The target is a bacterial HTH hxlR-type domain-containing protein.

Target sequence: MTKFRTRKGALMRGSYGQFCPISMASEILCARWTPLLIREFLCGSTRFNDLRRGVPRMSPSLLSKRLGELETVGVIRSFKNKQGTQEYRLTKAGEDLRPLIMGIGTWGQRWVETEVSLNNLDPELLIWDMHRCLNIAPLPARRVCLQFVFSNLPKARQNYWLLADPQSGVEACYADPGYDVDLFSESTLRTMTAIWMGLDTVERAIDEGRLELSGEREVITCMQEWLGLSPFAHEKRMVD

Starting minibinder: RRYFEGFDDEEFNEFFNPDNPPFQEFARELRSELDTLDVDYVRAFLARLGLQLKDPADVEWILRMLREVEQ

The predicted pose of the binder on its target:
């Protein structure tokens, strides 16, 4: 077994050493993962395991440490809800970060090349993001089970579900929830990610054979409407 | 412990990254020594290497990162 040694470098990381408000804010905001965690809070995540789903490459131990740091500096507050479950929420100072985080996303959609973005495909993260943007209004007023099959992935990682319910909202499922499926969607992960980011459309993908749908006709015909899009999908791209 | 001595939480996260070549090498060696990976075996194996996990969810997370290496 190859030995792996930590390279902490023996020295602790120093600050920028500047009084400039940009520098002081950067001490907080430019720590790895922090902008993505604030994005999760701005999207409504309040529980540890929901935060994990939005930052899947962040270890639970680091997430726990970072949440403590963010609370110490006053960006979030922790509390127990009425059911005794630990929750976190943005403070006023944390909520004030919304235009900055959205500005980062806007800049990324405009200036990061499509091929660079589409090198970072993750089916669980895509489903997590989609469940937050799904529009239930065009769907039947009952529980609707939507299954997504990403044919280019290994079999164990191909299948994901969204459950839309008028009373309880939308749930992302990474294991078969056991309901009759109202719509099957089959594509590569790349195709569905591109559609969700606004780089492609449901109609174009069907016409070109990159997306195949089966199931209830009334669900199929309104897919572009219920799927929703990334909040940044309409930003004009400035690079290819 | 002898392989992961001195890791803080950030170093732990940076090591167990699918794009990190040392982790990719670790993943290949782990697979060559074990026929199947499950939570209990990985936890015991990491403990023998000196990695005591602070959060039980870290084992599940490591398995996810190993899956993403994909070979």
């Amino acid at each position: 077994m190859t030995k792996f040694r930590t390279r902490k470098g023996a020295l602790m990381r120093g600050s920028y050493g500047q009084f400039c408000p940009i520098s002081m804010a950067s001490e907080i905001l430019c720590a790895r993962w922090t902008p993505l965690l604030i994005r999760e809070f701005l999207c409504g995540s309040t529980r540890f395991n929901d935060l994990r789903r939005g930052v899947p490459r962040m270890s639970p131990s680091l997430l726990s440490k970072r949440l403590g740091e963010l609370e110490t500096v006053g960006v979030i507050r922790s509390f127990k809800n009425k059911q005794g479950t630990q929750e976190y929420r943005l403070t006023k100072a944390g909520e004030d970060l919304r235009p900055l985080i959205m500005g980062i996303g806007t800049w990324g959609q405009r200036w990061v090349e499509t091929e660079v973005s589409l090198n970072n495909l993750d089916p669980e993260l895509l489903i997590w993001d989609m469940h937050r943007c799904l529009n239930i209004a065009p769907l039947p007023a009952r529980r609707v089970c939507l299954q997504f099959v990403f044919s280019n992935l290994p079999k164990a990682r191909q299948n994901y579900w969204l459950l839309a319910d008028p009373q309880s909202g939308v749930e992302a499922c990474y294991a078969d929830p056991g309901y009759d499926v109202d719509l099957f969607s089959e594509s590569t992960l790349r195709t569905m990610t591109a559609i969700w980011m606004g780089l492609d459309t449901v109609e174009r993908a069907i016409d070109e054979g990159r997306l195949e749908l089966s199931g209830e006709r009334e669900v199929i015909t309104c897919m572009q409407e219920w799927l929703g899009l990334s909040p940044f999908a309409h930003e004009k791209r400035m690079v290819d | 412990r002898r392989y992961f001595e001195g890791f803080d939480d950030e170093e732990f996260n940076e090591f167990f990254n699918p794009d990190n070549p040392p982790f990719q090498e670790f993943a290949r060696e782990l697979r060559s020594e074990l026929d199947t990976l499950d939570v209990d075996y990985v936890r015991a194996f990491l403990a023998r290497l000196g990695l005591q996990l602070k959060d039980p969810a870290d084992v599940e997370w490591i398995l996810r990162m190993l899956r993403e290496v994909e070979q």

All structures and outcomes here are computed predictions, with nothing measured in a lab.

Problem: Trp61, in the binder's fourth helix, rests against target residues Arg57 through Pro60 and hydrogen bonds to the backbone of Pro56 and Met58. What does W61S do?

Solution: The modelled interface deteriorates sharply, and the starting design remains the template. No reliable pose emerges, probably because serine is too small to replace the indole's broad surface or reach its backbone partners.

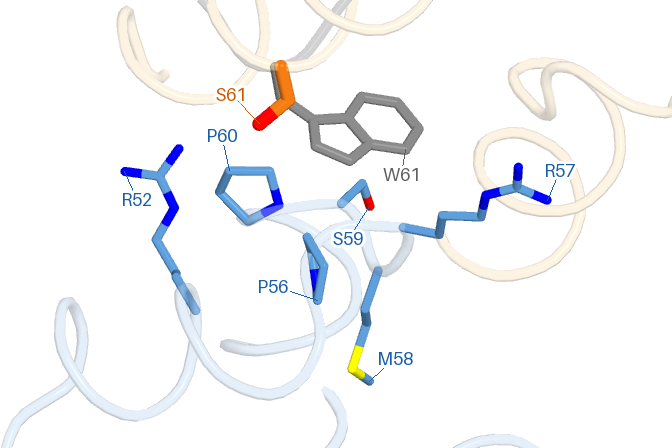
W61S laid onto the template's pose, with the old side chain gray, the new one orange, and target Arg52 and Pro56 through Pro60 blue. Here and below, any dashes link polar atoms that lie close in one sampled model; the description keeps to bonds found in a majority of the models.

Problem: Binder Arg2 sits in a loop and makes no lasting contact with the target. Does R2L matter?

Solution: It is predicted to be helpful, and this mutant becomes the template. Leu2 settles against target Phe4, which suggests a new hydrophobic contact is responsible.

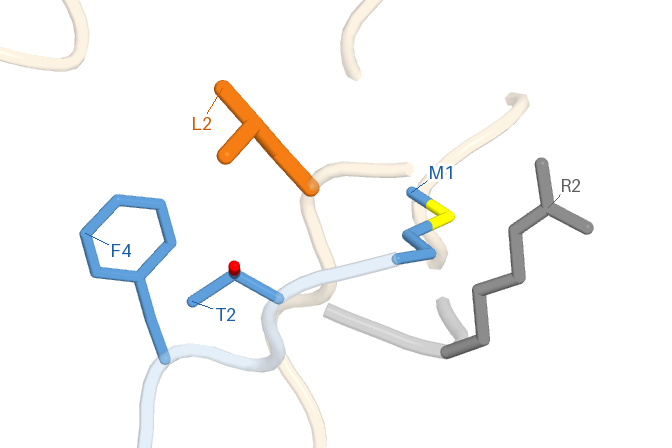
R2L near target Met1, Thr2 and Phe4, with the old binder laid onto the new pose.

Problem: Asn13, in the binder's first helix, touches target Met58 and Leu62 and hydrogen bonds to Ser59 and the Arg57 backbone. Binder loop residue Asn17 only grazes target Arg32 and Arg57. How does N13T/N17Q fare?

Solution: The modelled interface improves, and both substitutions enter the template. Thr13 keeps the packing and a Ser59 hydrogen bond, the longer Gln17 takes over the Arg57 backbone bond, and both touch target Trp33. These gains may outweigh the loss of binder Asp19's salt bridge to Arg57, though neither substitution can be credited alone.

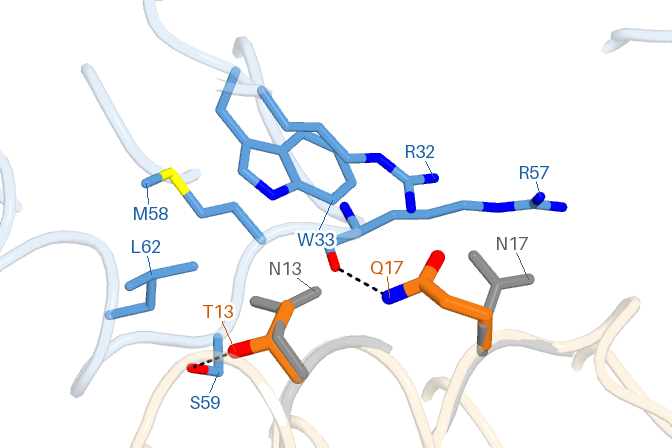
N13T/N17Q with target Arg32, Trp33, Arg57, Met58, Ser59 and Leu62.

Problem: Phe12, in the binder's first helix, leans on target Ser59. What happens with F12Q?

Solution: This mutant is predicted to bind far more weakly. It adopts a different pose, with Gln12 just brushing target Ser61. A large nonpolar side chain here may help seat the helix.

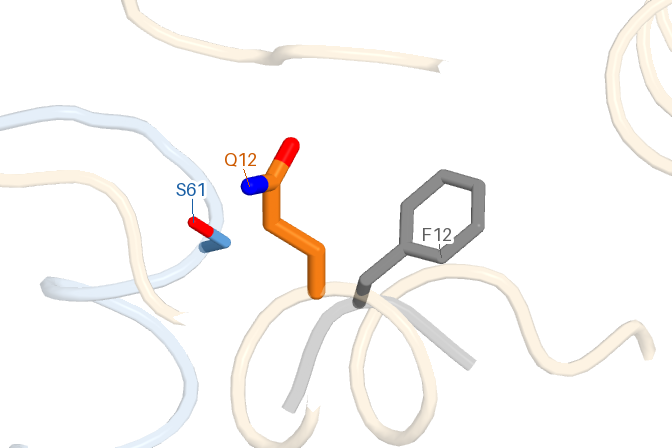
F12Q near target Ser61, with the old binder laid onto the new pose.

Problem: Binder Thr13 nestles among target Trp33, Met58, Ser59 and Leu62, hydrogen bonding to Ser59. What is the effect of T13Y?

Solution: The substitution is predicted to be very harmful. Tyr13 touches only target Ser59 and Ser61, while binder Asp9 and Phe12 lose their packing. The ring seems too bulky for the space that threonine or asparagine occupies.

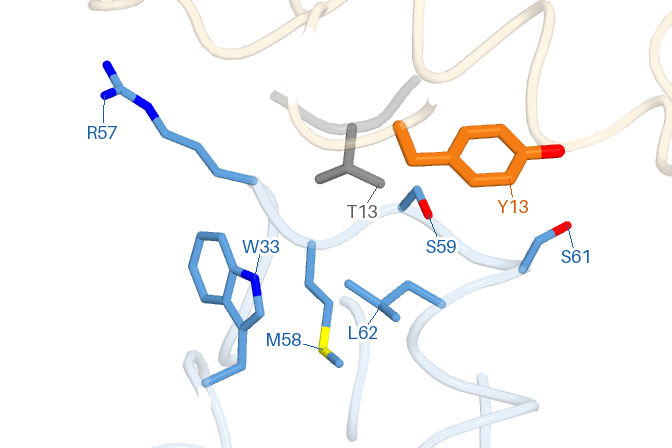
T13Y with target Trp33, Arg57, Met58, Ser59, Ser61 and Leu62.

Problem: Binder Gln17 contacts target Trp33 and the Arg57 backbone, while Gln71, at the binder's tail, skims target Pro154 and Arg157. What comes of Q17Y/Q71N?

Solution: Much weaker binding is predicted. Tyr17 packs and hydrogen bonds with target Arg32 and Trp33 but drops the backbone bond, and Asn71 finds no steady partner. Binder Thr13, Glu14 and Asp58 also lose some packing. The ring may displace its neighbors, but the two substitutions cannot be separated here.

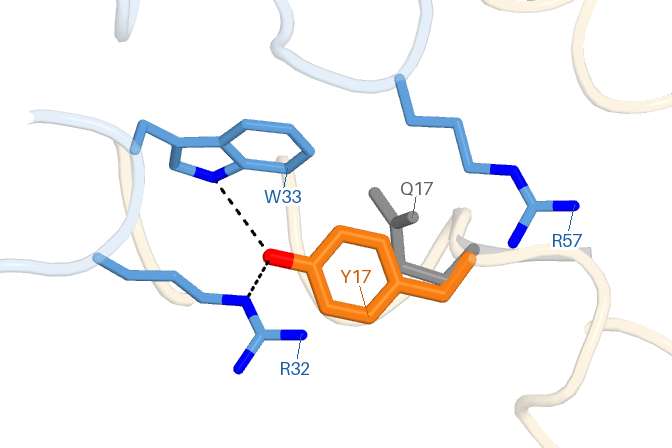
Q17Y with target Arg32, Trp33 and Arg57.

Problem: Glu11, in the binder's first helix, has no regular target partner, while Met65 in the fourth lies against target Arg57. How does E11D/M65A compare with the template?

Solution: The modelled interface deteriorates badly, leaving no dependable pose. Alanine may sacrifice packing on Arg57, and aspartate may weaken the helix, but this mutant cannot tell those effects apart.

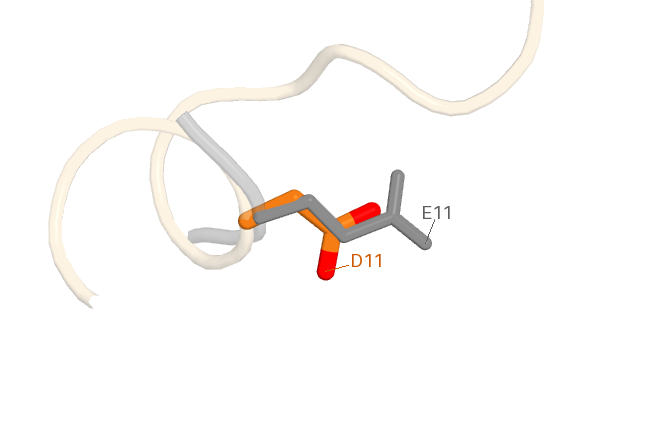
E11D laid onto the template's pose, with no target residue close enough to draw.

Problem: Binder Gln17 and Trp61 both hydrogen bond to the backbone of the target's Pro56 to Met58 loop, and both add packing. What does Q17N/W61F do?

Solution: The pair is predicted to be very harmful, and the binder cannot be placed with confidence. Phenylalanine lacks the indole's hydrogen bond donor, and asparagine has less reach than glutamine. Either change, or both, could loosen the hold on that loop.

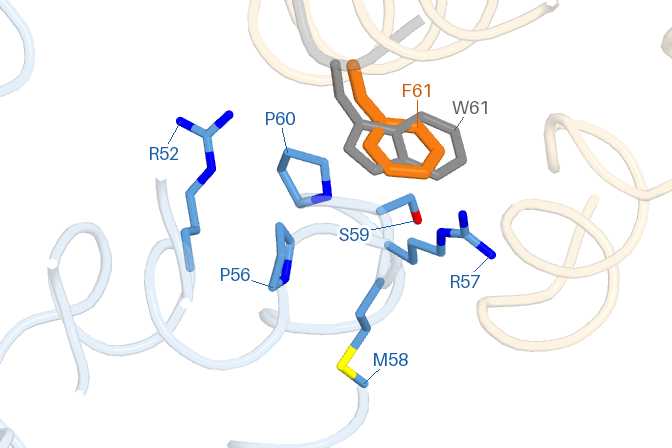
W61F laid onto the template's pose, with target Arg52 and Pro56 through Pro60.

Problem: Binder Trp61 covers target Arg57 through Pro60 while bonding to the loop's backbone. How does W61N fare?

Solution: The mutant is predicted to bind much more weakly and has no convincing pose. Asparagine can donate a hydrogen bond, so that ability alone seems insufficient without tryptophan's reach and flat surface.

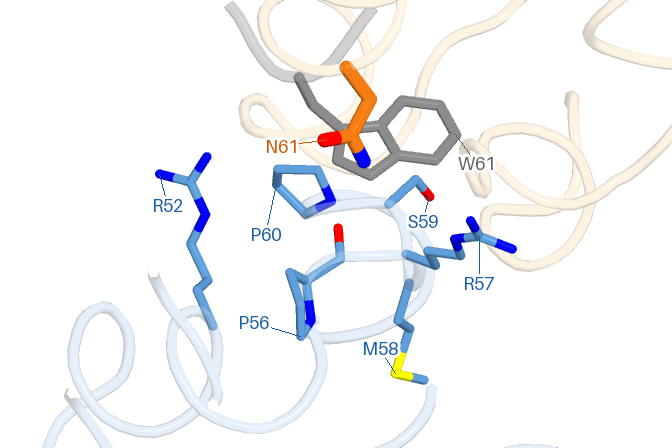
W61N laid onto the template's pose, with target Arg52 and Pro56 through Pro60.

Problem: The ring of binder Phe12 meets target Ser59. What follows from F12H?

Solution: The modelled interface deteriorates severely, and the binder's position becomes uncertain. Histidine is aromatic but smaller and more polar, suggesting that a ring alone is not enough here.

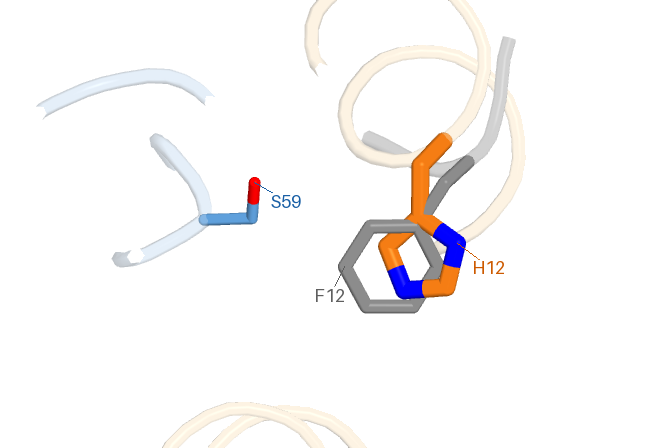
F12H laid onto the template's pose, beside target Ser59.

Problem: F12M replaces that same binder ring beside target Ser59 with a flexible, sulfur-containing chain. What is the result?

Solution: Tighter binding is predicted, and Met12 joins the template. It only grazes target Ser59 and Ser61, while binder Asp58 gains packing on Ser61 and binder Thr13 loses its packing on Ser59. These contacts do not clearly explain the gain. Perhaps methionine keeps the nonpolar bulk while fitting more easily.

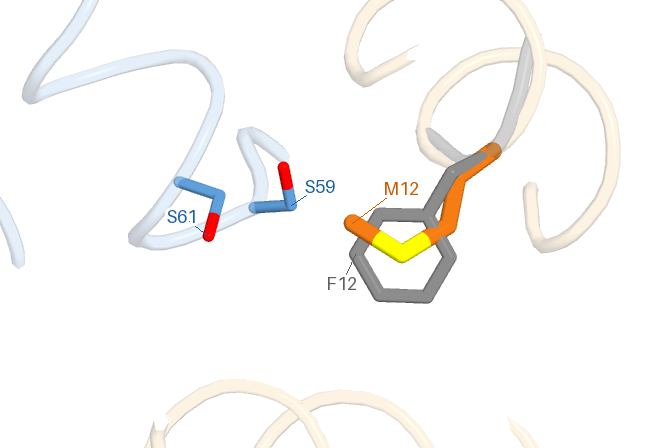
F12M with target Ser59 and Ser61.

Problem: Asp9, in the binder's first helix, sits against target Ser61 and Leu62. Does D9N make a difference?

Solution: It is predicted to be very harmful. The binder docks differently, and Asn9 has no lasting target contact. The two side chains are similar in size, so the negative charge may matter, either by stabilizing the start of the helix or by complementing this basic target surface.

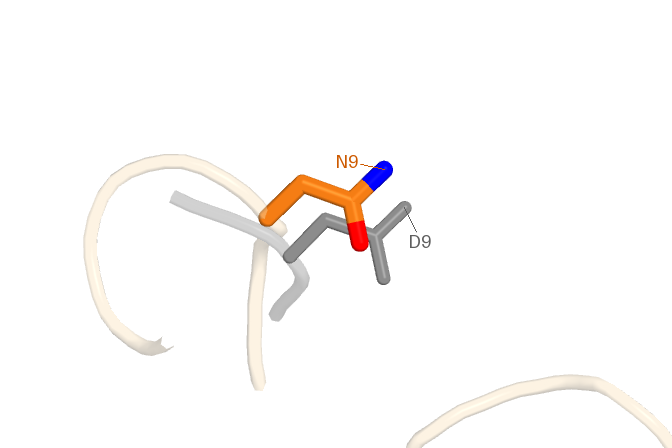
D9N with the old binder laid onto the new pose and no target residue close enough to draw.

Problem: Binder Glu11 makes no consistent contact with the target. What does E11D do on its own?

Solution: Predicted binding is far weaker, with no trustworthy pose. Direct contacts offer no explanation, though aspartate's lower helix propensity might. This substitution could also account for the E11D/M65A result, so the importance of binder Met65 remains open.

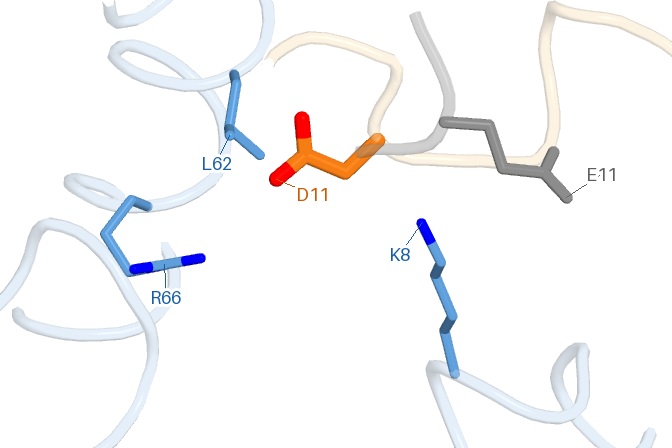
E11D laid onto the template's pose, with target Lys8, Leu62 and Arg66.

Problem: Ile62, in the binder's fourth helix, also lacks a steady target partner. What about I62V?

Solution: It is predicted to be harmless, leaving the interface about the same, and the template keeps Ile62. Val62 forms no lasting target contact either, and the similar branched side chain probably plays the same role within the binder.

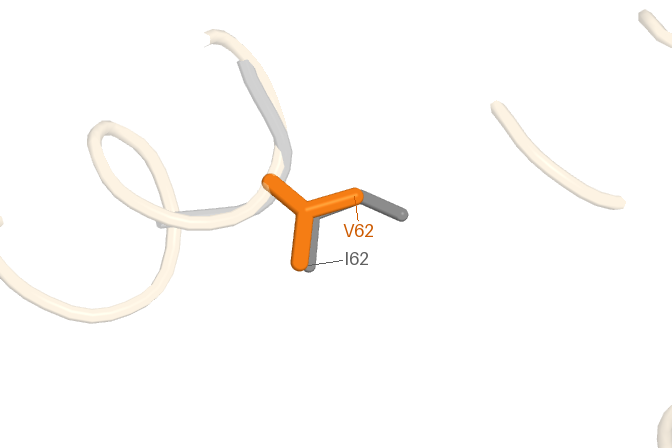
I62V, with no target residue close enough to draw.

Problem: Binder Met12 lightly brushes target Ser59 and Ser61. How does M12T turn out?

Solution: The modelled interface deteriorates greatly. The pose shifts, Thr12 loses touch with the target, and packing disappears between binder Gln17 and target Trp33, and between binder Asp58 and target Pro60 and Ser61. Together with the glutamine and histidine mutants, this suggests that position 12 needs nonpolar bulk to keep the binder aligned.

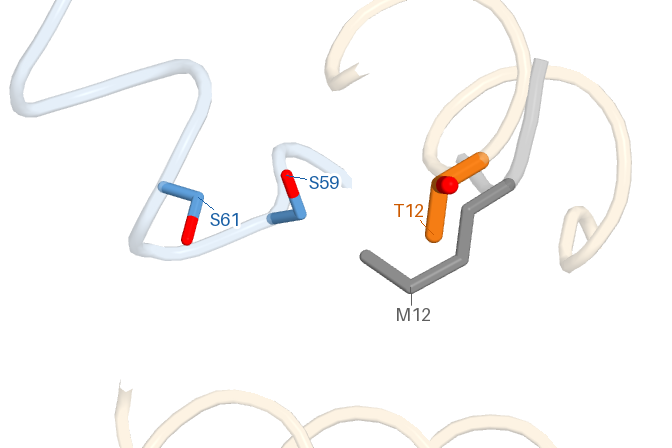
M12T with target Ser59 and Ser61.

The best design of the series carries R2L/F12M/N13T/N17Q and is predicted to bind far more tightly than the starting design.

Final sequence: RLYFEGFDDEEMTEFFQPDNPPFQEFARELRSELDTLDVDYVRAFLARLGLQLKDPADVEWILRMLREVEQ

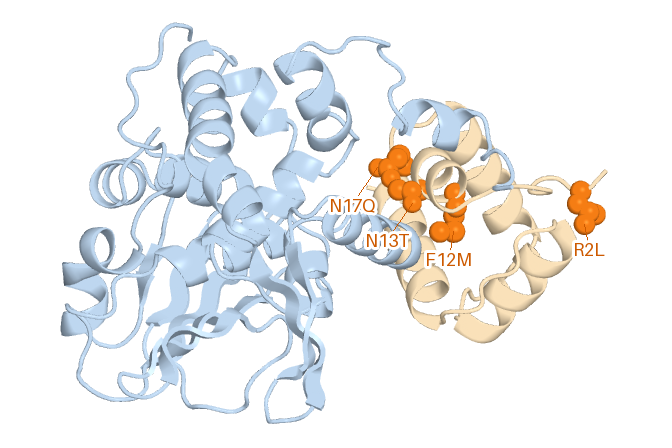
The whole final complex, with the target pale blue, the binder pale orange, and side chains that differ from the start as orange spheres.

The predictions favor a binder that grips the target's Pro56 to Leu62 stretch with two helices and a loop. On the binder's fourth helix, Trp61 supplies a broad ring and backbone hydrogen bonding, while Asp58 bonds to target Ser61. Compact, polar Thr13 and the longer amide of Gln17 are favored as a pair, reaching target Trp33, Ser59 and the Arg57 backbone. Nonpolar side chains suit binder position 2, beside target Phe4, and position 12, where methionine does best. Salt bridges from binder Glu10 to target Arg66, Glu68 to target Arg57, and Arg64 to target Asp122 and Glu124 surround this core, although their contributions are untested.

The predictions argue against small polar residues at binder position 61, polar ones at 12, and a bulky ring at 13 or possibly 17. They also favor keeping Asp9 and Glu11, where even conservative substitutions disrupt the modelled interface.